User: The target is an antitermination protein, or possibly one domain of it, and the starting design is a 69-residue minibinder.

Target: MNAKVNNKTMDWSKLSAHQWLEQYGLWVRSTKSKVSANPLACLIDQNDTTRIRSSKVSMPCEIEDYEAVEVSKLLAAMHNDEREFLQERAWLLILKYENDWSYRTIANTHGVGKDTVRKEIDKGLAYLDGKIEALAEFDNEKKSR

Starting binder: SSLLEEIRAVAEELKDSKNEELQTLYKQLIELIELLEKYADDPEIVDIIMDMFDNVEESAYFIEEYENQ

A model of the two together, with the target as the first chain:
């Protein structure tokens, strides 16, 4: 198996924080983020079984190993930040995107409301969007020369 | 029920959307309401409907967020 020589510069500009973390989660899980099987098939009218589909988009992992490593580093840096609120938000992002937990599951585990979890995750994504935009700006300056 | 009210509230938010993906989610929410009303007395089915609703709600949220960017 050939070792991958990574001379490529990460193109941060192609995805948002949400999309990078979504792809990173797929990379970690080997694309297992699928529609839950429809377990109602044995408990419901057969005509009902085709009416229920998870809206969660099933998508292939489209990022390469080196991209996943860079996303992992970004998330780890946030998780190891000296500011506790960033550490806490990073943990929620890990649960959400790496472990594929729903807002409801995270909320129940932490004893808080679902809306509180969503808002804290939104703040974490906004923080990472800012970091990604700065990284993308630096990369674009290098390319446009 | 609380779950039924949650599903109806999200469905109301989506029903007039012109985005095709959101309209697909709206139709799924209507089906979840029908199934919840039909199987309301089966806690295993209600739990499954809740998981399906969580997925729809989260999908709708991110579709709306990226339309606004």
């Amino acid at each position: 198996m050939n070792a991958k020589v990574n001379n490529k510069t990460m193109d941060w500009s192609k995805l948002s924080a949400h999309q990078w973390l979504e792809q990173y989660g797929l990379w970690v899980r080997s694309t297992k983020s699928k529609v839950s099987a429809n377990p109602l098939a044995c408990l419901i009218d057969q005509n009902d079984t085709t009416r229920i589909r998870s809206s969660k988009v099933s998508m292939p992992c489209e990022i390469e190993d080196y991209e996943a490593v860079e996303v992992s580093k970004l998330l780890a840096a946030m998780h190891n930040d000296e500011r506790e609120f960033l550490q806490e938000r990073a943990w929620l992002l890990i649960l959400k995107y790496e472990n594929d937990w729903s807002y409801r599951t995270i909320a129940n585990t932490h004893g808080v409301g679902k809306d509180t979890v969503r808002k804290e995750i939104d703040k974490g994504l906004a923080y990472l969007d800012g970091k990604i935009e700065a990284l993308a700006e630096f990369d674009n300056e290098k390319k446009s020369r | 029920s609380s779950l039924l009210e949650e599903i109806r509230a999200v469905a109301e938010e989506l029903k007039d959307s012109k985005n095709e993906e959101l309209q697909t989610l709206y139709k799924q929410l209507i089906e979840l309401i029908e199934l919840l009303e039909k199987y309301a007395d089966d806690p295993e089915i209600v739990d499954i409907i809740m998981d399906m609703f969580d997925n729809v709600e989260e999908s709708a949220y991110f579709i709306e967020e990226y339309e606004n960017q």

What is the site like?

Advisor: It spans helices and loops, mixing charged side chains, many of them basic, with hydrophobic ones. The starting binder has no reliable placement on it. All structures and outcomes here come from computational prediction and assessment of the interface, not from measurement.

User: What does Gln28Glu, in the binder's second helix, do?

Advisor: The modelled interface improves, and this becomes the current lead. The binder now takes a definite position, yet Glu28 makes no lasting contact with the target. Extra negative charge may suit the basic site, but direct contacts don't explain the gain.

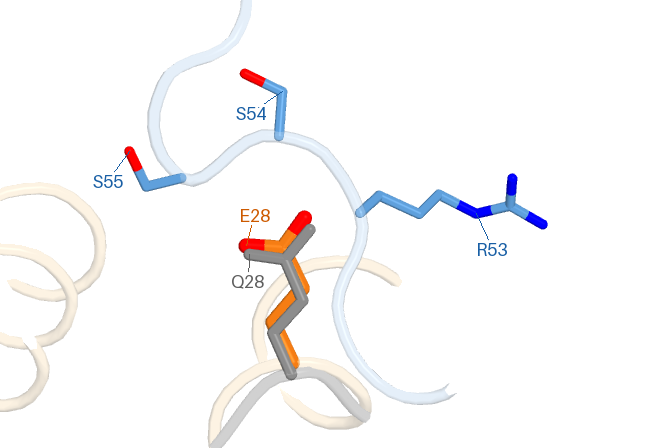
Gln28Glu, with the old side chain gray, the new one orange, and target Arg53, Ser54 and Ser55 blue. Here and below, any dashes link polar atoms that lie close in one sampled model; a bond that most other predictions lack is treated as absent in the text.

User: Building on that, what about Leu32Ile/Glu44Asp/Tyr61Val?

Advisor: The design is far less likely to bind, by the model, and has no dependable placement. In the lead, second-helix Leu32 grazes target Ile52. On the third helix, Glu44 rests against target Leu43, while Tyr61 lies on target Arg118 and hydrogen-bonds to Asp122. Losing that ring and hydroxyl is a plausible cause, though not an isolated one.

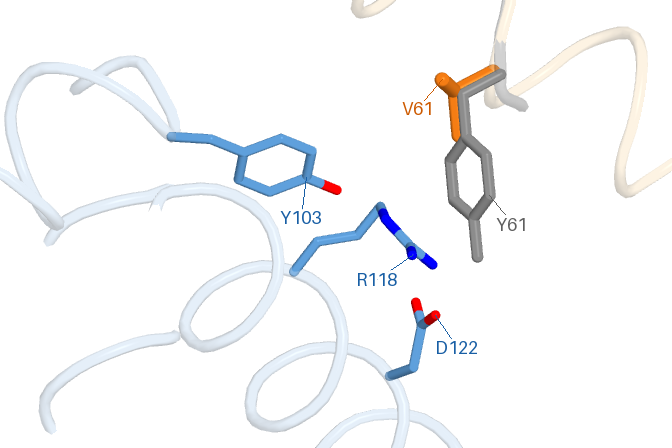
Tyr61Val, overlaid on the lead's pose, with target Tyr103, Arg118 and Asp122.

User: And Glu6Arg/Ile49Met?

Advisor: This pair is predicted to diminish binding sharply, so the lead stands. First-helix Glu6 forms salt bridges with target Arg104 and Lys114, and third-helix Ile49 just brushes target Leu40. The variant cannot be placed reliably, perhaps because arginine turns attraction into repulsion.

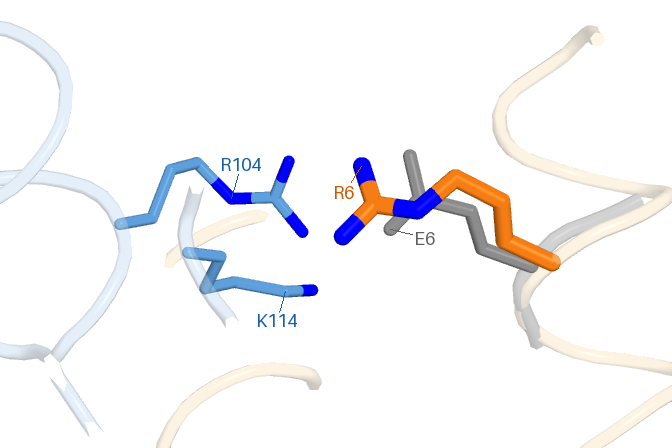
Glu6Arg, superimposed on the lead's pose, with target Arg104 and Lys114.

User: How does Asn55Glu/Glu58Asp/Phe62Gln, all in the third helix, fare?

Advisor: It is predicted to boost binding and becomes the current lead. Where Asn55 only skims target Ser55 and Lys56, Glu55 hydrogen-bonds to that serine and the lysine's backbone. The shorter Asp58 keeps the salt bridge to target Lys96 and the hydrogen bond to Tyr103's backbone. Gln62 stays against target His18 but gives up Leu125.

Elsewhere, binder Glu57 gains a salt bridge to target Arg118, while binder Glu6 loses its bridge to target Lys114. A better polar fit may explain the gain, but no mutation can take sole credit.

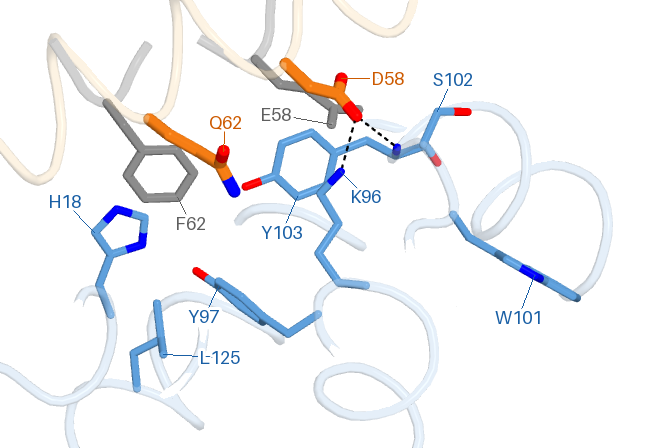
Glu58Asp and Phe62Gln with target His18, Lys96, Ser102, Tyr103 and Leu125.

User: What comes of Leu35Tyr/Phe53Asp/Asp58Pro?

Advisor: The modelled interface deteriorates badly, leaving no trustworthy arrangement. In the lead, second-helix Leu35 nestles against target Asp48 and Ile52, and third-helix Phe53 lightly meets target Arg104. Proline removes Asp58's charge and tends to disrupt helices, while tyrosine may crowd Leu35's space. Any of the mutations could contribute.

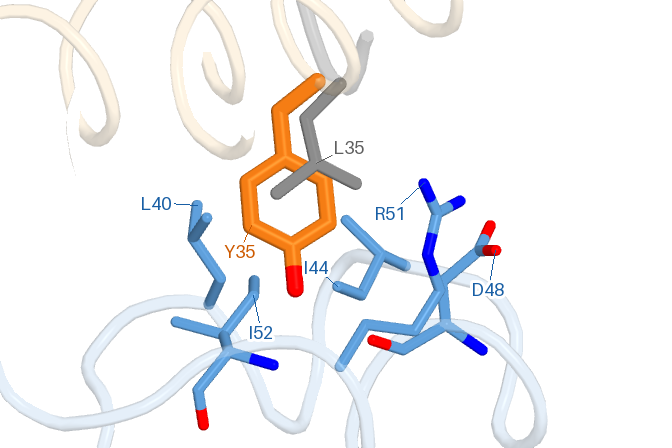
Leu35Tyr, laid onto the lead's pose, with target Asp48, Arg51 and Ile52.

User: What about Asp58Ala alone?

Advisor: By the model, binding becomes far less likely, and the binder's position is uncertain. Alanine cannot form the salt bridge to target Lys96 or the side-chain hydrogen bond to Tyr103's backbone. Since alanine suits helices well, the missing carboxylate is the likely cause.

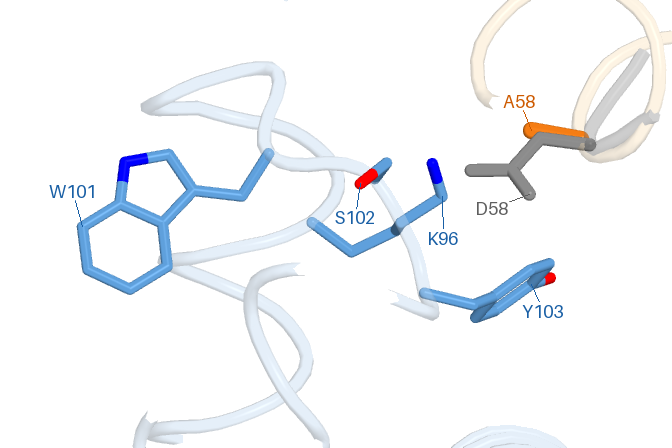
Asp58Ala, overlaid on the lead's pose, with target Lys96, Ser102 and Tyr103.

User: And Tyr39Lys/Asp58Tyr/Tyr61Phe?

Advisor: This step is predicted to diminish binding greatly, and no convincing complex emerges. The lead's Tyr39, in a loop, lies against target Ile44 and hydrogen-bonds to Asp48 and the backbone of Asp45. That tyrosine goes, along with Asp58's charge and the Tyr61 hydroxyl facing target Asp122. Losing Asp58 might be enough by itself.

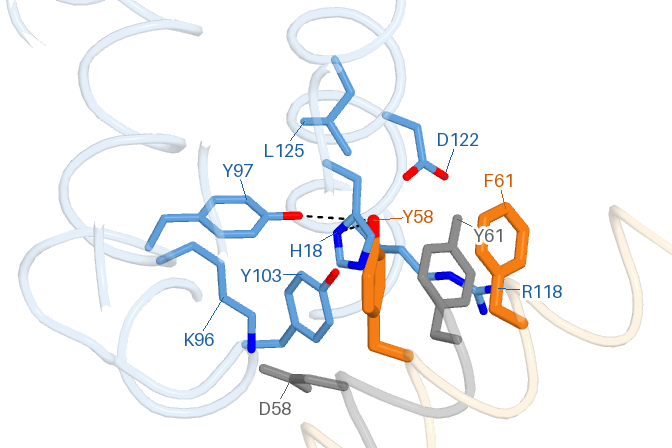
Asp58Tyr and Tyr61Phe with target Lys96, Tyr103, Arg118 and Asp122.

User: What does Val56Leu/Glu57Gln/Gln62Val do in the third helix?

Advisor: The modelled interface deteriorates severely, although the binder stays docked. Glu57's salt bridges to target Lys114 and Arg118 give way to a hydrogen bond with Lys114. Position 56 still has no steady partner, and Val62 still touches target His18. Binder Tyr61 and Tyr66 lose their hydrogen bonds to target Asp122. These polar losses probably outweigh Tyr66's new contacts with target Ser16 and His18.

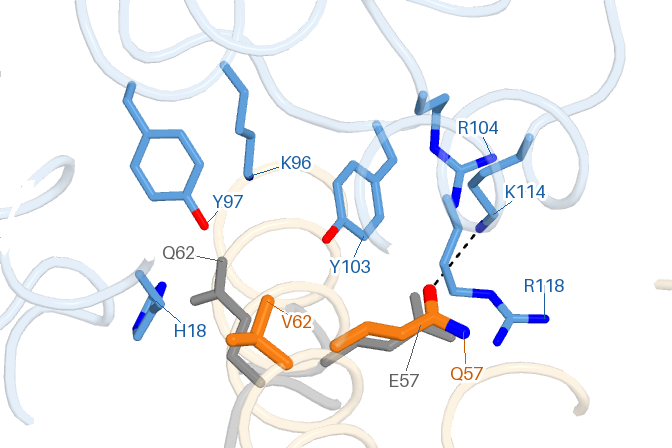
Gln62Val and Glu57Gln with target His18, Lys114 and Arg118.

User: How about Glu31Tyr/Met50Gln/Tyr61Glu?

Advisor: The model makes this variant much less likely to bind and cannot settle its position. Second-helix Glu31 gives up a salt bridge with target Arg51, whereas third-helix Met50 has no regular contact to lose. Glu61 would put negative charge beside target Asp122, which may compound the loss of the ring.

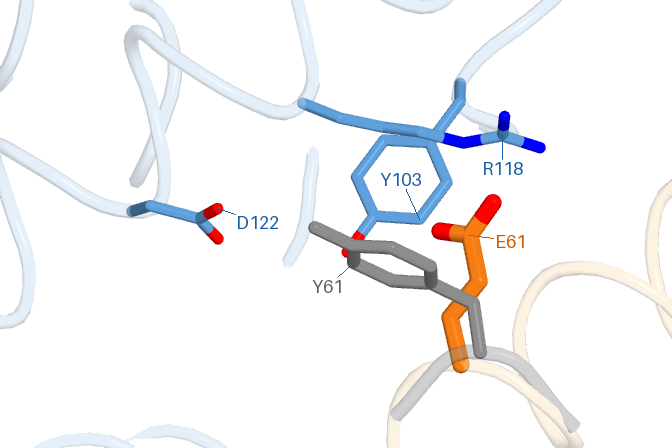
Tyr61Glu, superimposed on the lead's pose, with target Tyr103, Arg118 and Asp122.

User: And Met52Asn/Glu67Tyr, both in the third helix?

Advisor: Predicted binding diminishes steeply, with no reliable docking. In the lead, Met52 sits against target Leu40 and Ile52, and Glu67 hydrogen-bonds to target His18 while lying near the like-charged Glu22. Short, polar asparagine probably suits that hydrophobic patch poorly, but the effects can't be separated.

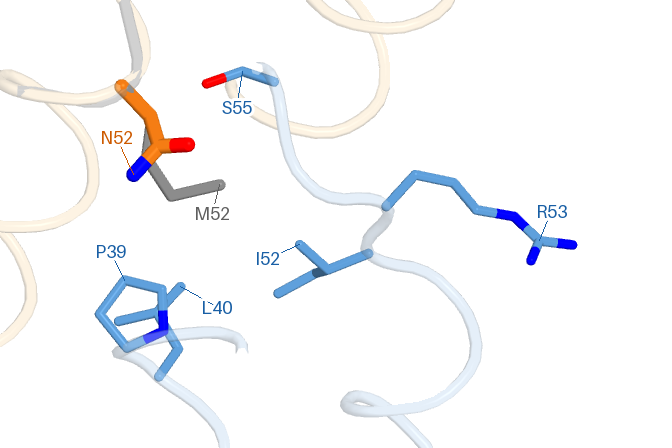
Met52Asn, laid onto the lead's pose, with target Pro39, Leu40 and Ile52.

User: What happens with Ile45Leu/Asp58Ala?

Advisor: The modelled interface deteriorates greatly and loses its defined arrangement. The lead's third-helix Ile45 presses against target Leu43 and Ile44. Because Asp58Ala is so damaging alone, this step says little about whether leucine could do the same job.

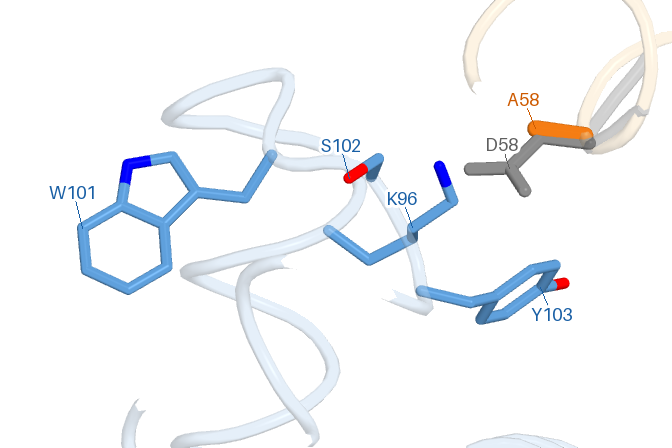
Asp58Ala, overlaid on the lead's pose, with target Lys96, Trp101, Ser102 and Tyr103.

User: And Tyr39Arg/Val56Asn?

Advisor: Binding is far less likely, by the model, and placement is unreliable. Arginine could in principle pair with target Asp45 or Asp48, but may not reproduce tyrosine's fit against Ile44. Binder Val56 has no lasting target contact, so asparagine there might instead unsettle the fold.

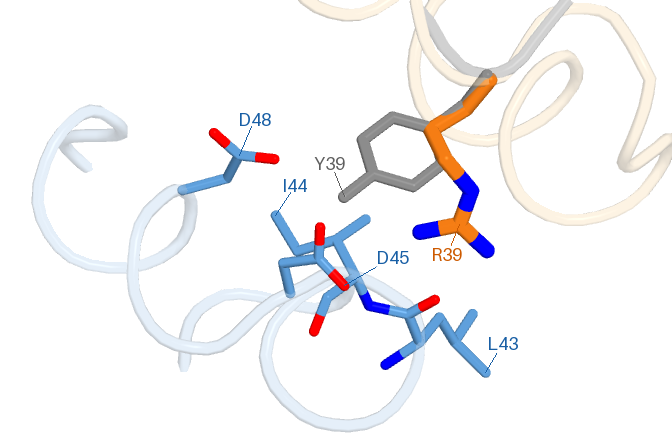
Tyr39Arg, superimposed on the lead's pose, with target Ile44, Asp45 and Asp48.

User: What about Tyr39Asn/Met50Glu?

Advisor: These mutations are predicted to diminish binding heavily, leaving no credible pose. Asparagine can hydrogen-bond but lacks the ring that covers target Ile44. That fits the other Tyr39 replacements, although the new charge at binder position 50 could also matter.

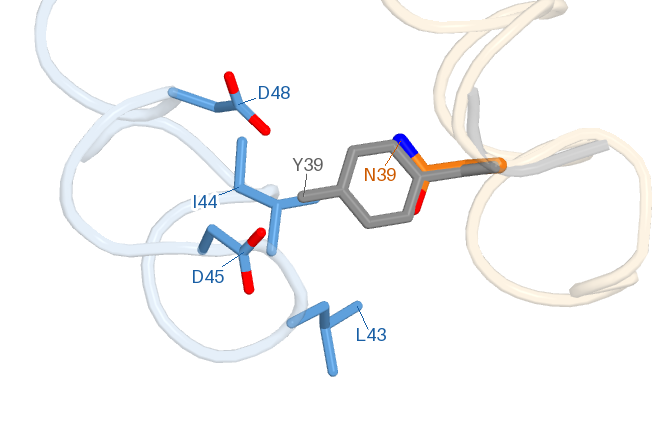
Tyr39Asn, laid onto the lead's pose, with target Ile44, Asp45 and Asp48.

User: How does Lys18Pro/Ser59Arg turn out?

Advisor: It is more likely to bind, by the model, and becomes the current lead. Third-helix Ser59 has no steady partner, but the longer, positive Arg59 reaches target Glu22 to form a salt bridge. Loop position 18 makes no regular contact either way. The bridge is the apparent explanation, though proline may help by stiffening the loop.

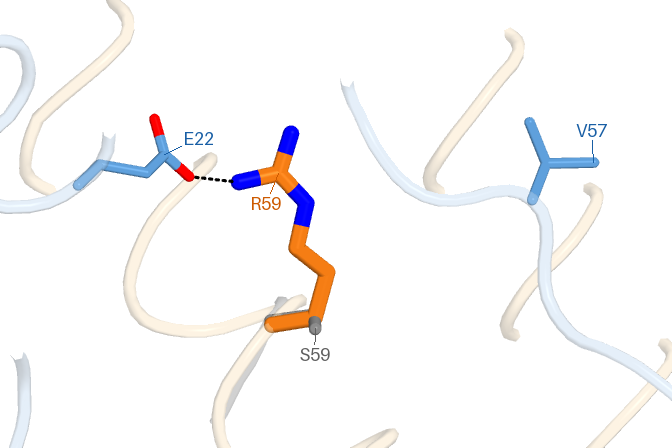
Ser59Arg with target Glu22 and Val57.

User: What does Ile45Lys do to that lead?

Advisor: The modelled interface deteriorates drastically, and the binder has no clear placement. Isoleucine gives target Leu43 and Ile44 a hydrophobic partner, and charged lysine is presumably a poor substitute.

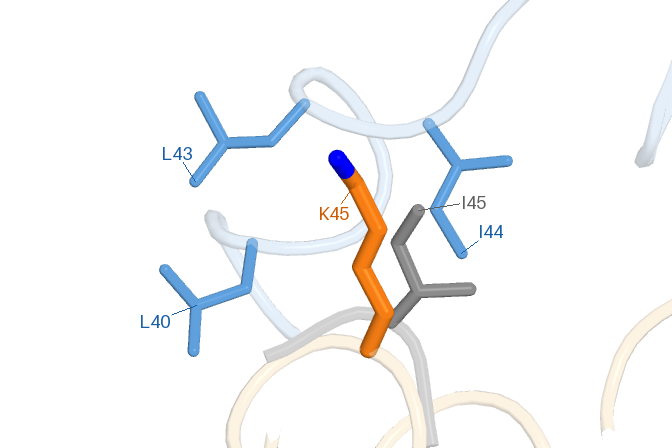
Ile45Lys with target Leu40, Leu43 and Ile44.

User: And Asp41Gly/Ile45Lys/Gln69Asn?

Advisor: Predicted binding again diminishes sharply, without a dependable pose. The binder's loop residues Asp41 and Gln69 have no steady target contacts, so losing Ile45's hydrophobic fit remains the simplest reading.

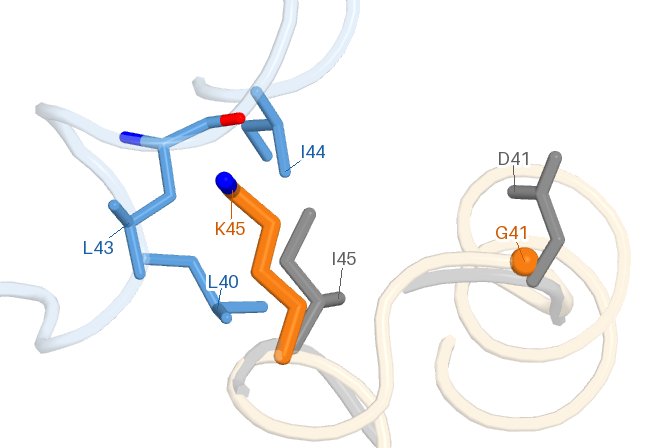
Ile45Lys and Asp41Gly, overlaid on the lead's pose, with target Leu40, Leu43 and Ile44.

User: What about Glu21Arg, in the second helix?

Advisor: The modelled interface is essentially unchanged, and the mutation is not kept. Neither side chain engages the target consistently, which probably explains why reversing the charge is tolerated.

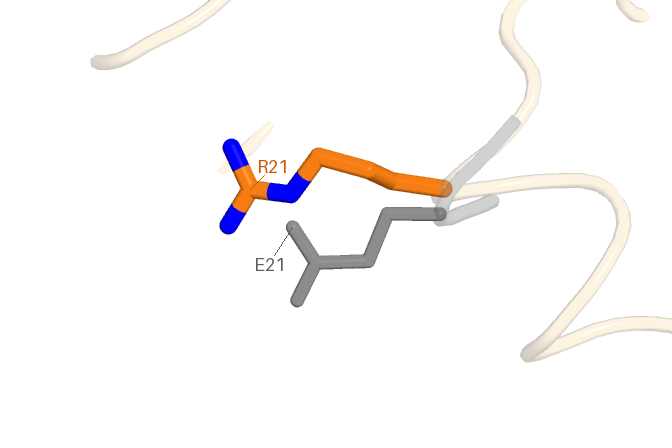
Glu21Arg, with no target residue near enough to draw.

User: And Ser17Ala/Glu21Arg/Ile45Lys?

Advisor: This design is less likely to bind, by the model, though it stays docked. Lys45 no longer holds target Leu43 and Ile44. Binder Glu34, Lys38 and Ile48 also lose their packing against target Arg51, Asp48 and Pro39, respectively, suggesting that the whole region loosens. Loop position 17 and position 21 have no steady partners, so the contacts don't explain why the setback is milder than with Ile45Lys alone.

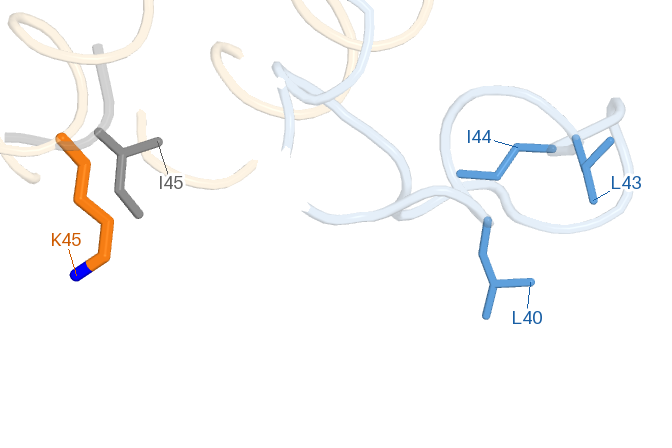
Ile45Lys with target Leu40, Leu43 and Ile44.

User: What comes of Leu35Val/Tyr39Ile/Glu67Phe?

Advisor: The modelled interface deteriorates severely, with no reliable arrangement. Valine may fall short of target Asp48 and Ile52, isoleucine lacks Tyr39's hydroxyl, and phenylalanine cannot keep Glu67's hydrogen bond to target His18. Their individual shares are unknown.

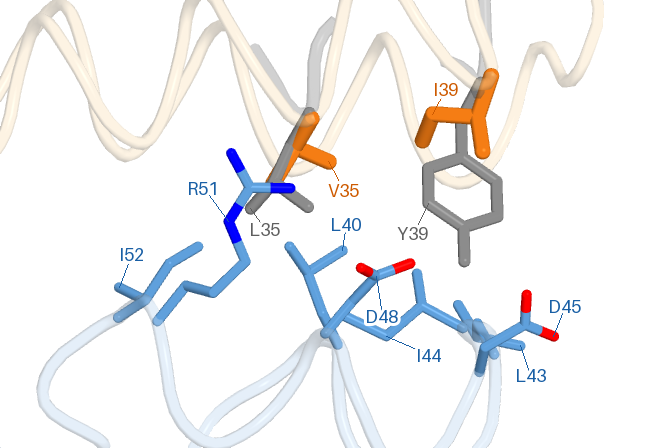
Leu35Val and Tyr39Ile, superimposed on the lead's pose, with target Ile44, Asp45, Asp48 and Ile52.

User: Which design is best overall?

Advisor: The lead carrying Lys18Pro/Gln28Glu/Asn55Glu/Glu58Asp/Ser59Arg/Phe62Gln. By the model, it is far more likely to bind than the start, and its interface is predicted with confidence.

Final binder: SSLLEEIRAVAEELKDSPNEELQTLYKELIELIELLEKYADDPEIVDIIMDMFDEVEDRAYQIEEYENQ

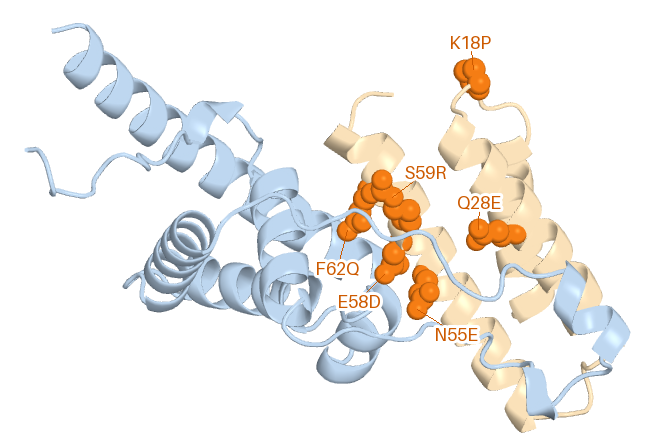
The final complex, with the target pale blue, the binder pale orange and side chains that differ from the start as orange spheres.

User: So what does this target want from a binder?

Advisor: The predictions favor acids facing the target's basic residues. Binder Asp58 against target Lys96 and the Tyr103 backbone has the clearest support. Binder Glu31 and Glu34 also pair with target Arg51, Asp54 with Arg104, Glu55 with Lys56, and Glu57 with Lys114 and Arg118. Glutamate is favored at binder position 28 even without a steady partner. Positive charge fits opposite target acids: binder Arg59 by Glu22, and Lys38 by Asp45 and Asp48.

They also favor hydrophobic side chains at binder positions 35, 45, 48 and 52, covering target Pro39, Leu40, Leu43, Ile44 and Ile52. Binder tyrosines at 39, 61 and 66 combine packing with hydrogen bonds to target aspartates, though none is tested alone.

The changes to avoid are removing the acid at 58 and putting lysine at 45. Combined mutations also argue against neutralizing Glu57, making position 52 polar or replacing those tyrosines.